# Shaping a minibinder against a MarR family regulator

A phenylalanine near the end of a helix offers its aromatic ring as a landmark on the target, a MarR family winged helix-turn-helix transcriptional regulator. A 66-residue minibinder starts with its first helix laid against this ring.

Target: MEHTELEPSMIRELIDACWKTRRITDLMPSLPPGMRPRHISILDAISIIGAGGPVRIGAVGEFLDVSMPGVTRMVNELTRMGYVSKSVSSTDGRGVNVVLTAKGEKCRSTYTDEYWSRIGRSIGEGISAQDCASTVSTIRELFEAVSKDSDRRNE

Starting binder: MPFYFTSANYIMERVYEEVLRDAAEAARSGDPAETERLRRIAERMRAAIRRGDVDAFKALVREYNR

Predicted structure:
């Protein structure tokens, strides 16, 4: 495909669309008592990073770009609420491992997988899988281009 | 303003990037078998991310951690 340079107005439209996606997160369902959006992020991170096994708290913080004190506090809250279980790492001895409880996995699924599945069914054929993939790729290209420009200015 | 329901894709991308960094380190350390293993895992991870296949991605995480 011939690549034509984008007009500034087209780039502005892309940026505007990205800004509109912030409103989607505000429209998501109310969480259970005591839960905050970042708690859901932690449950999801544990599920993916651990792939069914225990995860070090530090790894959760690293992948979510959350400070160690912040992630520790939120993990402790989740443990107290029964969503997460702590265990002692046999190989490290210095780290605390975490795993989702059945309650945690159900909560995670309800507010991630099941919610996104419901939205997908609601969209129906309004957005094709190919259009979705192309949109994601475009946004990544935009981010990389802006990041590259930012790096050059800082040199 | 809340930091959100981080999508599964965001987390998967970060894990994929870690695997790429490990592959680059294995190459610098002169370990071609580990380099090839990690590169193959990374390619499959990227494919799983593109199709949104979280279960396939988790299986690859288990391979990576072995």
């Amino acid at each position: 495909m011939e690549h034509t340079e984008l007009e500034p107005s087209m780039i502005r439209e892309l940026i505007d669309a990205c800004w509109k996606t912030r409103r989607i997160t505000d429209l998501m369902p109310s969480l259970p008592p005591g839960m905050r959006p970042r708690h859901i992020s932690i449950l999801d991170a544990i599920s993916i990073i651990g792939a069914g096994g225990p995860v070090r708290i530090g790894a959760v913080g690293e992948f979510l770009d959350v400070s160690m004190p912040g992630v520790t506090r939120m993990v402790n809250e989740l443990t107290r609420m029964g969503y997460v279980s702590k265990s002692v790492s046999s190989t490290d001895g210095r780290g605390v491992n975490v795993v989702l409880t059945a309650k945690g996995e159900k909560c995670r699924s309800t507010y991630t997988d099941e919610y996104w599945s419901r939205i997908g069914r609601s969209i129906g054929e309004g957005i094709s899988a190919q259009d979705c993939a192309s949109t994601v790729s475009t946004i990544r290209e935009l981010f990389e281009a802006v990041s590259k420009d930012s790096d050059r200015r800082n040199e | 303003m809340p930091f959100y329901f981080t999508s599964a894709n965001y987390i998967m991308e970060r894990v994929y990037e870690e695997v790429l960094r490990d592959a680059a380190e294995a190459a610098r350390s002169g370990d071609p078998a580990e380099t090839e293993r990690l590169r193959r895992i990374a390619e499959r991870m990227r494919a799983a991310i593109r199709r949104g296949d979280v279960d396939a991605f988790k299986a690859l995480v288990r391979e990576y951690n072995r």

Every structure and outcome here is a computational prediction, untested by experiment. Each variant changes the parent, meaning the best binder so far.

## 1. Thr6→Met and Ile11→Gln

With the parent as the baseline, Thr6→Met with Ile11→Gln sharply lowers predicted affinity. In the parent, Thr6 of the N-terminal loop grazes target Ser41 and Leu64, while Ile11 of helix 1 sits against target Ala45, Ile48 and Leu64. The variant cannot be placed reliably. A polar amide on that hydrophobic patch is a plausible cause, but the two changes are not tested separately.

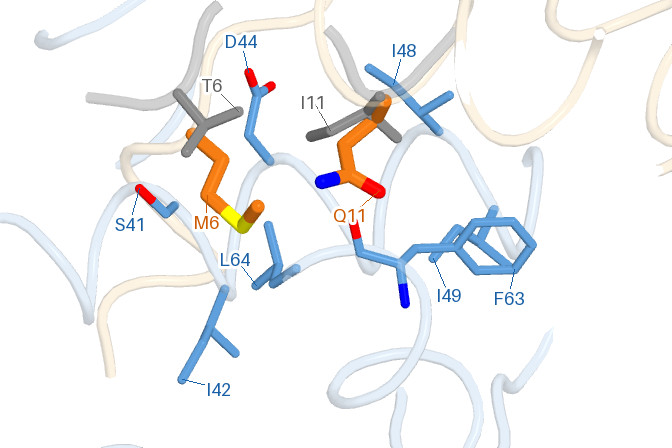
Ile11→Gln and Thr6→Met are laid onto the parent's pose, with old side chains gray, new ones orange, and target residues including Ser41, Ile48 and Leu64 blue. In every panel, a dashed line is a polar contact in that particular model; the description keeps to bonds found in a majority of the models.

## 2. Ala8→Val and Phe57→Met

Checked in silico, Ala8→Val with Phe57→Met looks like a wash. In helix 1, valine presses against target Asp44 and Ile48, which alanine hardly reaches. In helix 3, methionine gives up the ring's contact with target Ile48, while binder Arg62 adds packing against target Ala51. The gains and the loss may cancel, or each may matter little.

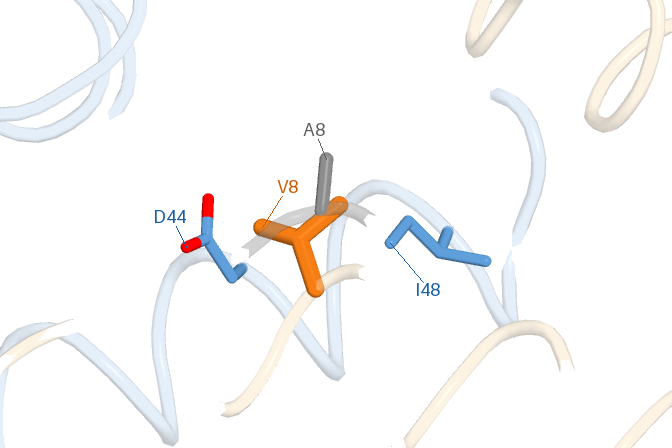
Ala8→Val is shown beside target Asp44 and Ile48.

## 3. Phe3→Leu

In the model, Phe3→Leu leaves the binder about as sticky as before. This loop position trades packing against target Arg38 for a glancing touch on target Leu64. The aromatic ring therefore seems dispensable in this parent, though replacing it offers no advantage.

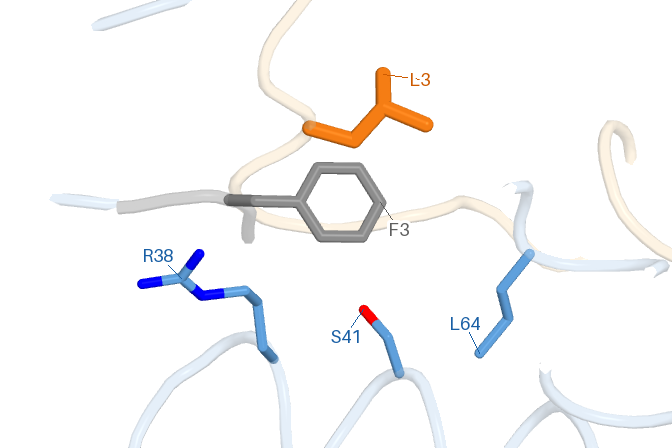
Phe3→Leu is shown with target Arg38, Ser41 and Leu64.

## 4. Thr6→Phe

Here Thr6→Phe raises predicted binding. Where threonine only brushes target Ser41 and Leu64, phenylalanine rests against both. The larger ring probably fills space between the binder's loop and the target, burying more nonpolar surface. This variant becomes the parent.

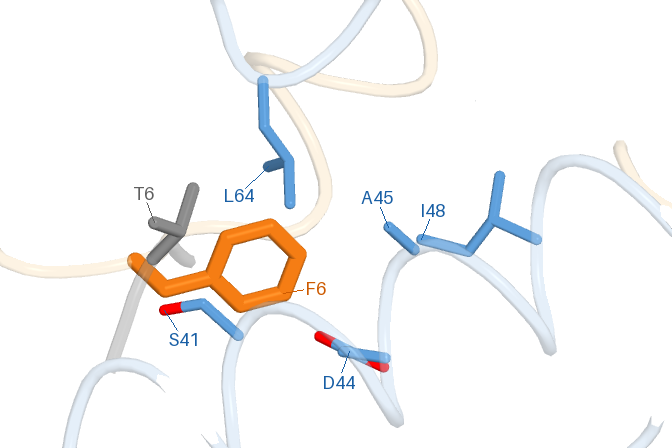
Thr6→Phe appears among target Ser41, Asp44, Ala45, Ile48 and Leu64.

## 5. Tyr10→Met

Relative to the new parent, Tyr10→Met lowers computed affinity. The helix 1 tyrosine lightly touches target Phe63, Leu64 and Asp65, whereas methionine finds no lasting partner. Binder Arg14 also loses its hydrogen bond to the target's Glu62 backbone, and binder Glu18 leaves target Phe63. A residue with little direct contact may still help position its neighbors.

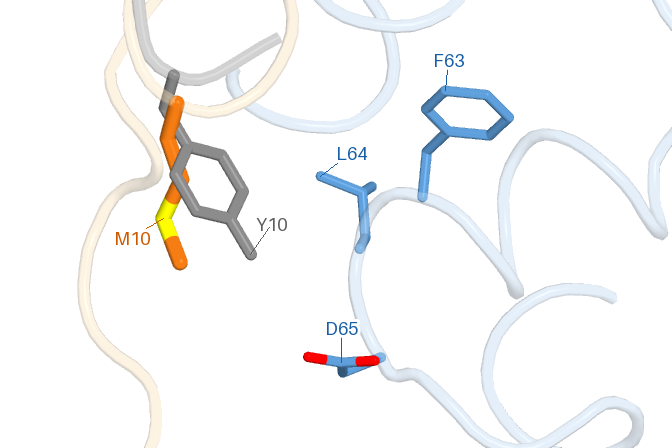
Tyr10→Met is drawn beside target Phe63, Leu64 and Asp65.

## 6. Phe6→Met

In silico, Phe6→Met looks like a downgrade. The loop residue now forms a backbone hydrogen bond to target Ser41 but no longer packs against it or target Leu64. Binder Phe5 gains contact with target Met28. A flexible chain apparently fills this space less well than the ring, so Phe6 stays.

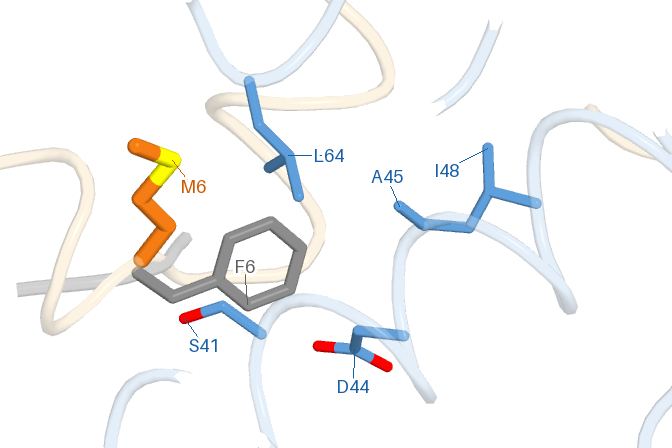
Phe6→Met is shown with target Ser41, Asp44, Ala45, Ile48 and Leu64.

## 7. Val15→Leu

As modelled, Val15→Leu makes the binder neither noticeably more nor less sticky. The longer helix 1 side chain keeps target Phe63 and also reaches Ile49. Binder Ser7 gains contacts with target Ser41 and Asp44, and binder Tyr10 with target Leu64, while binder Glu18 loses target Phe63. Extra contacts do not automatically improve a design, and the parent stands.

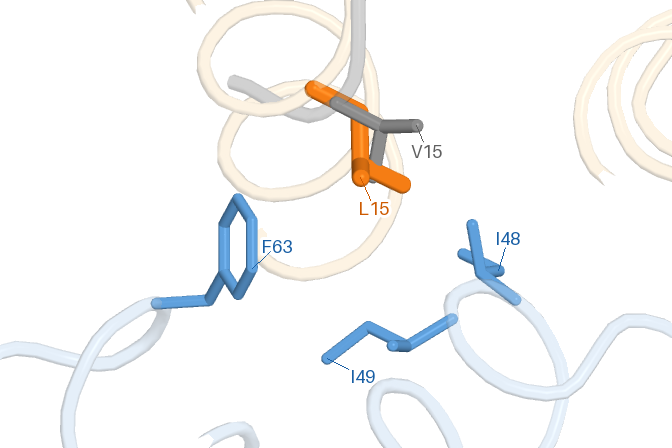
Val15→Leu appears beside target Ile48, Ile49 and Phe63.

## 8. Arg14→Leu

Here Arg14→Leu greatly lowers predicted binding. Arginine does two jobs from helix 1: it lies against target Phe63 and hydrogen-bonds to the backbone of target Glu62. With leucine, no dependable bound arrangement emerges. Leucine is shorter and its side chain cannot donate a hydrogen bond, which suggests that hydrophobicity alone is insufficient here.

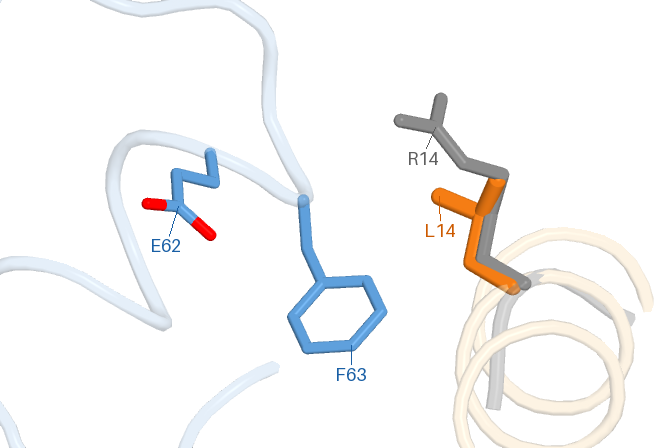
Arg14→Leu is drawn with target Glu62 and Phe63.

## 9. Phe6→Ile and Lys58→Ser

Against the parent, Phe6→Ile with Lys58→Ser lowers expected affinity. Isoleucine keeps target Leu64 but swaps packing against target Ser41 for a backbone hydrogen bond. In helix 3, serine retains only target Ala51, losing lysine's hydrogen bond to target Ser47 and its packing against Ser47 and Ile48. Binder Phe5 gains target Ile40, and binder Glu18 loses target Phe63. Either smaller side chain could be responsible.

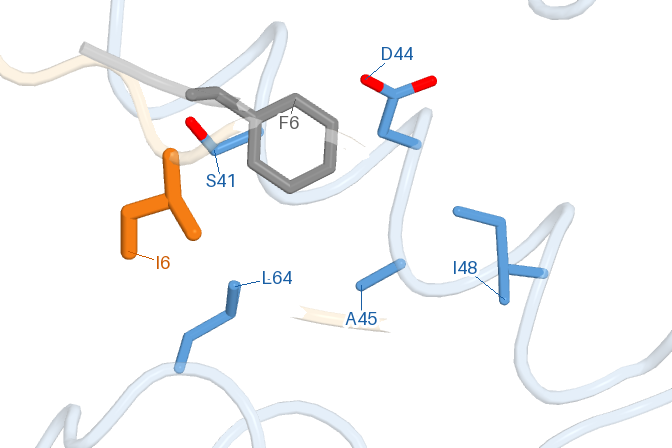
Phe6→Ile is shown among target Ser41, Asp44, Ala45, Ile48 and Leu64.

## 10. Phe5→Pro

Checked computationally, Phe5→Pro looks like an upgrade. Phenylalanine contacts target Thr25, and proline keeps that contact while adding target Met28 and Trp116. Next door, binder Tyr4 gains packing against target Pro37, a hydrogen bond from its own backbone to target Ser41, and another to the backbone of target Tyr111. Proline restricts backbone rotation and may hold the loop in a shape that suits this surface. Pro5 joins Phe6 in the parent.

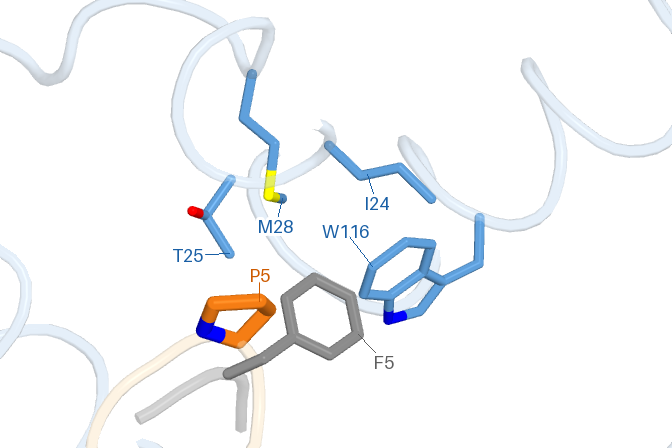
Phe5→Pro appears with target Ile24, Thr25, Met28 and Trp116.

## 11. Phe6→Val

In the model, Phe6→Val renders the binder far less sticky. In the proline-bearing loop, Phe6 lies against target Thr25. Valine meets target Leu64 instead, and the binder shifts position. Binder Tyr4 loses target Met28 and Ile40, while binder Met1 exchanges target Val66 for Arg22. In this parent, the ring may help keep the loop seated.

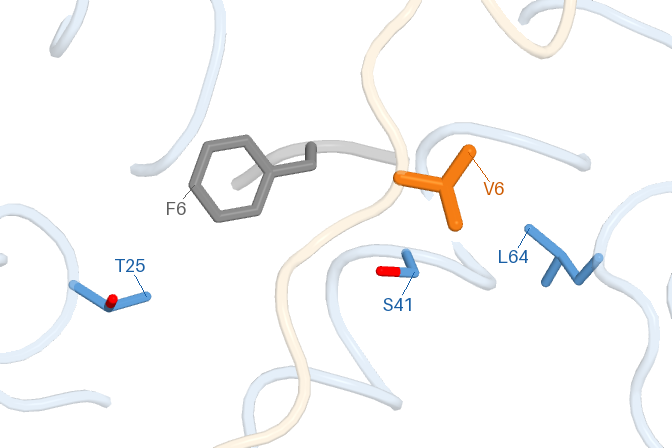
Phe6→Val is drawn with target Thr25, Ser41 and Leu64.

## 12. Phe6→Val and Glu18→Lys

Here Phe6→Val with Glu18→Lys raises predicted binding. Val6 has no persistent target contact, and Lys18 in helix 1 leans on target Phe63 as glutamate does. The binder's loop rearranges: Met1, Pro2 and Phe3 gain target Met74, Leu64 and Thr25, respectively. Meanwhile, Phe3 leaves target Arg38, and binder Tyr4 loses target Thr112 and its bond to target Ser41.

Only Glu18→Lys separates this variant from the previous one, so it accounts for the recovery when valine is present. A positive charge may suit nearby target Glu62, although no salt bridge appears and the contacts do not fully explain the reversal. Both changes carry forward.

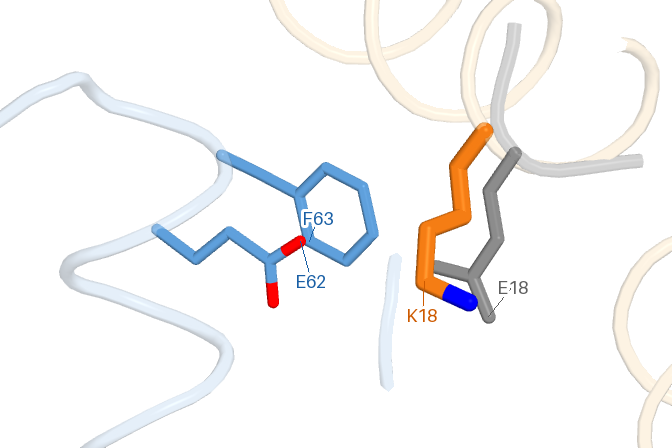
Glu18→Lys is shown beside target Glu62 and Phe63.

## 13. Lys58→Glu

With this parent as the baseline, Lys58→Glu lowers predicted affinity. Lysine sits near the like-charged target Arg108, so reversing its charge might seem helpful. Glutamate keeps the hydrogen bond to target Ser47 and contacts with target Ile48 and Ala51, and binder Tyr4 regains its bond to target Ser41. Packing against Ser47 disappears, as it does with serine here, which may explain part of the cost.

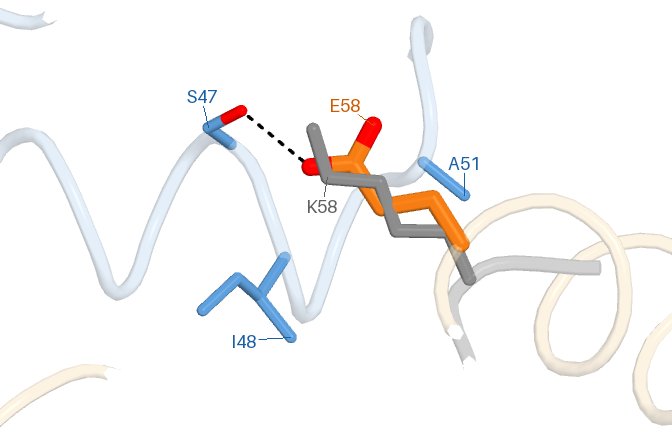
Lys58→Glu appears with target Ser47, Ile48 and Ala51.

## 14. Pro2→Asn and Tyr4→Gly

In silico, Pro2→Asn with Tyr4→Gly looks like a step down. Pro2 contacts target Leu64 and bonds through its backbone to target Ser41, while Tyr4 nestles among target Met28, Leu31, Pro37, Ile40 and Tyr111. Both replacements merely skim target Pro37, and binder Met1 loses target Arg38, Leu64 and Val66. Lost bulk and a floppier loop are likely causes, though neither change is isolated.

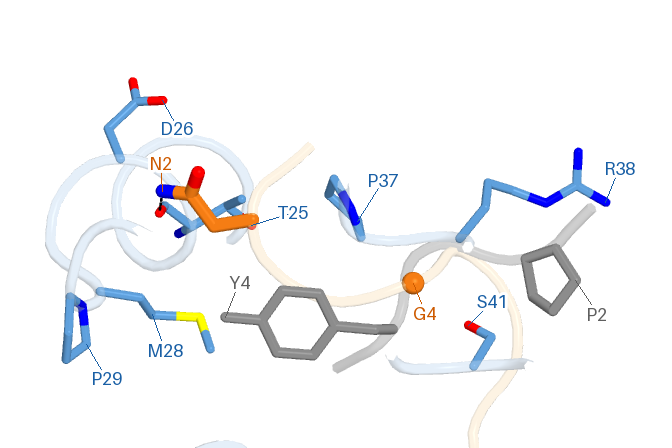
Tyr4→Gly and Pro2→Asn are drawn with target residues including Met28, Pro37, Arg38 and Ser41.

## 15. Ala8→Thr

As computed, Ala8→Thr leaves the binder about equally sticky. Unlike alanine, threonine hydrogen-bonds to target Asp44 through both backbone and side chain, and rests against target Ile48. Binder Tyr4 regains its bond to target Ser41, but binder Arg14 loses one to the target's Phe63 backbone. The new bonds may only repay the cost of displacing water, and Ala8 stays.

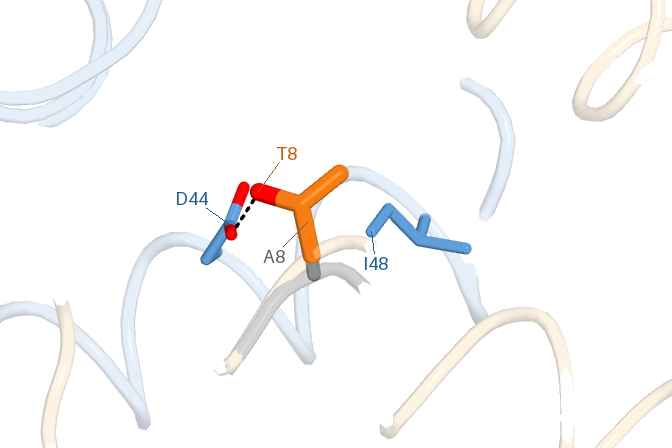
Ala8→Thr is shown beside target Asp44 and Ile48.

## 16. Arg21→Tyr and Asn65→Ser

Here Arg21→Tyr with Asn65→Ser lowers predicted binding steeply. Arg21 in helix 1 only grazes target Glu62, as Asn65 in helix 3 does target Ile49, and neither replacement holds a contact. Binder Met1 also loses target Leu64, Val66 and Met74. The faint local contacts do not explain so large a drop, and neither change can be singled out.

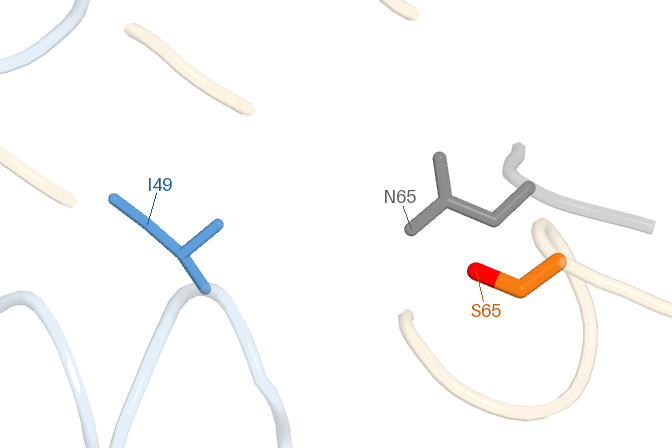
Asn65→Ser appears with target Ile49.

## The resulting design

The best design is variant 12, which differs from the start by Phe5→Pro, Thr6→Val and Glu18→Lys. It is predicted to bind far better than the starting binder, with a confidently modelled interface.

Final binder: MPFYPVSANYIMERVYEKVLRDAAEAARSGDPAETERLRRIAERMRAAIRRGDVDAFKALVREYNR

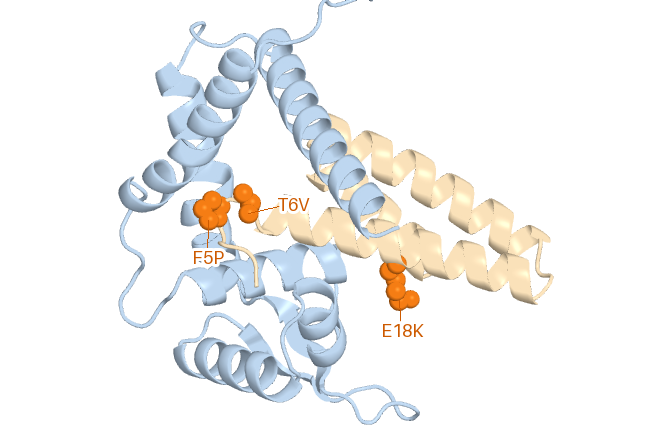
The whole final complex shows the target in pale blue and the binder in pale orange, with side chains that differ from the start as orange spheres.

## What this target wants from a binder

The predictions favor a hydrophobic center, with binder Ile11 against target Ala45, Ile48, Ile49 and Leu64. Around target Phe63, they favor binder Tyr10, a hydrogen-bonding Arg14, an aliphatic residue at 15 and, at least alongside Val6, lysine at 18. On helix 3, Lys58 suits target Ser47, Ile48 and Ala51 despite the nearby positive charge.

In the binder's loop, they favor Pro5 against target Met28 and Trp116, with Met1, Pro2 and the aromatic Tyr4 covering neighboring nonpolar surface. Position 6 depends on context: phenylalanine fares best with Glu18, yet valine serves with Lys18.

Binder positions 3, 8 and 15 tolerate the replacements tried. The models argue against leucine at 14, methionine at 10 and glutamate at 58. On the less certain evidence of paired changes, they also discourage making position 11 polar, stripping Pro2 and Tyr4, or replacing Arg21 and Asn65 together.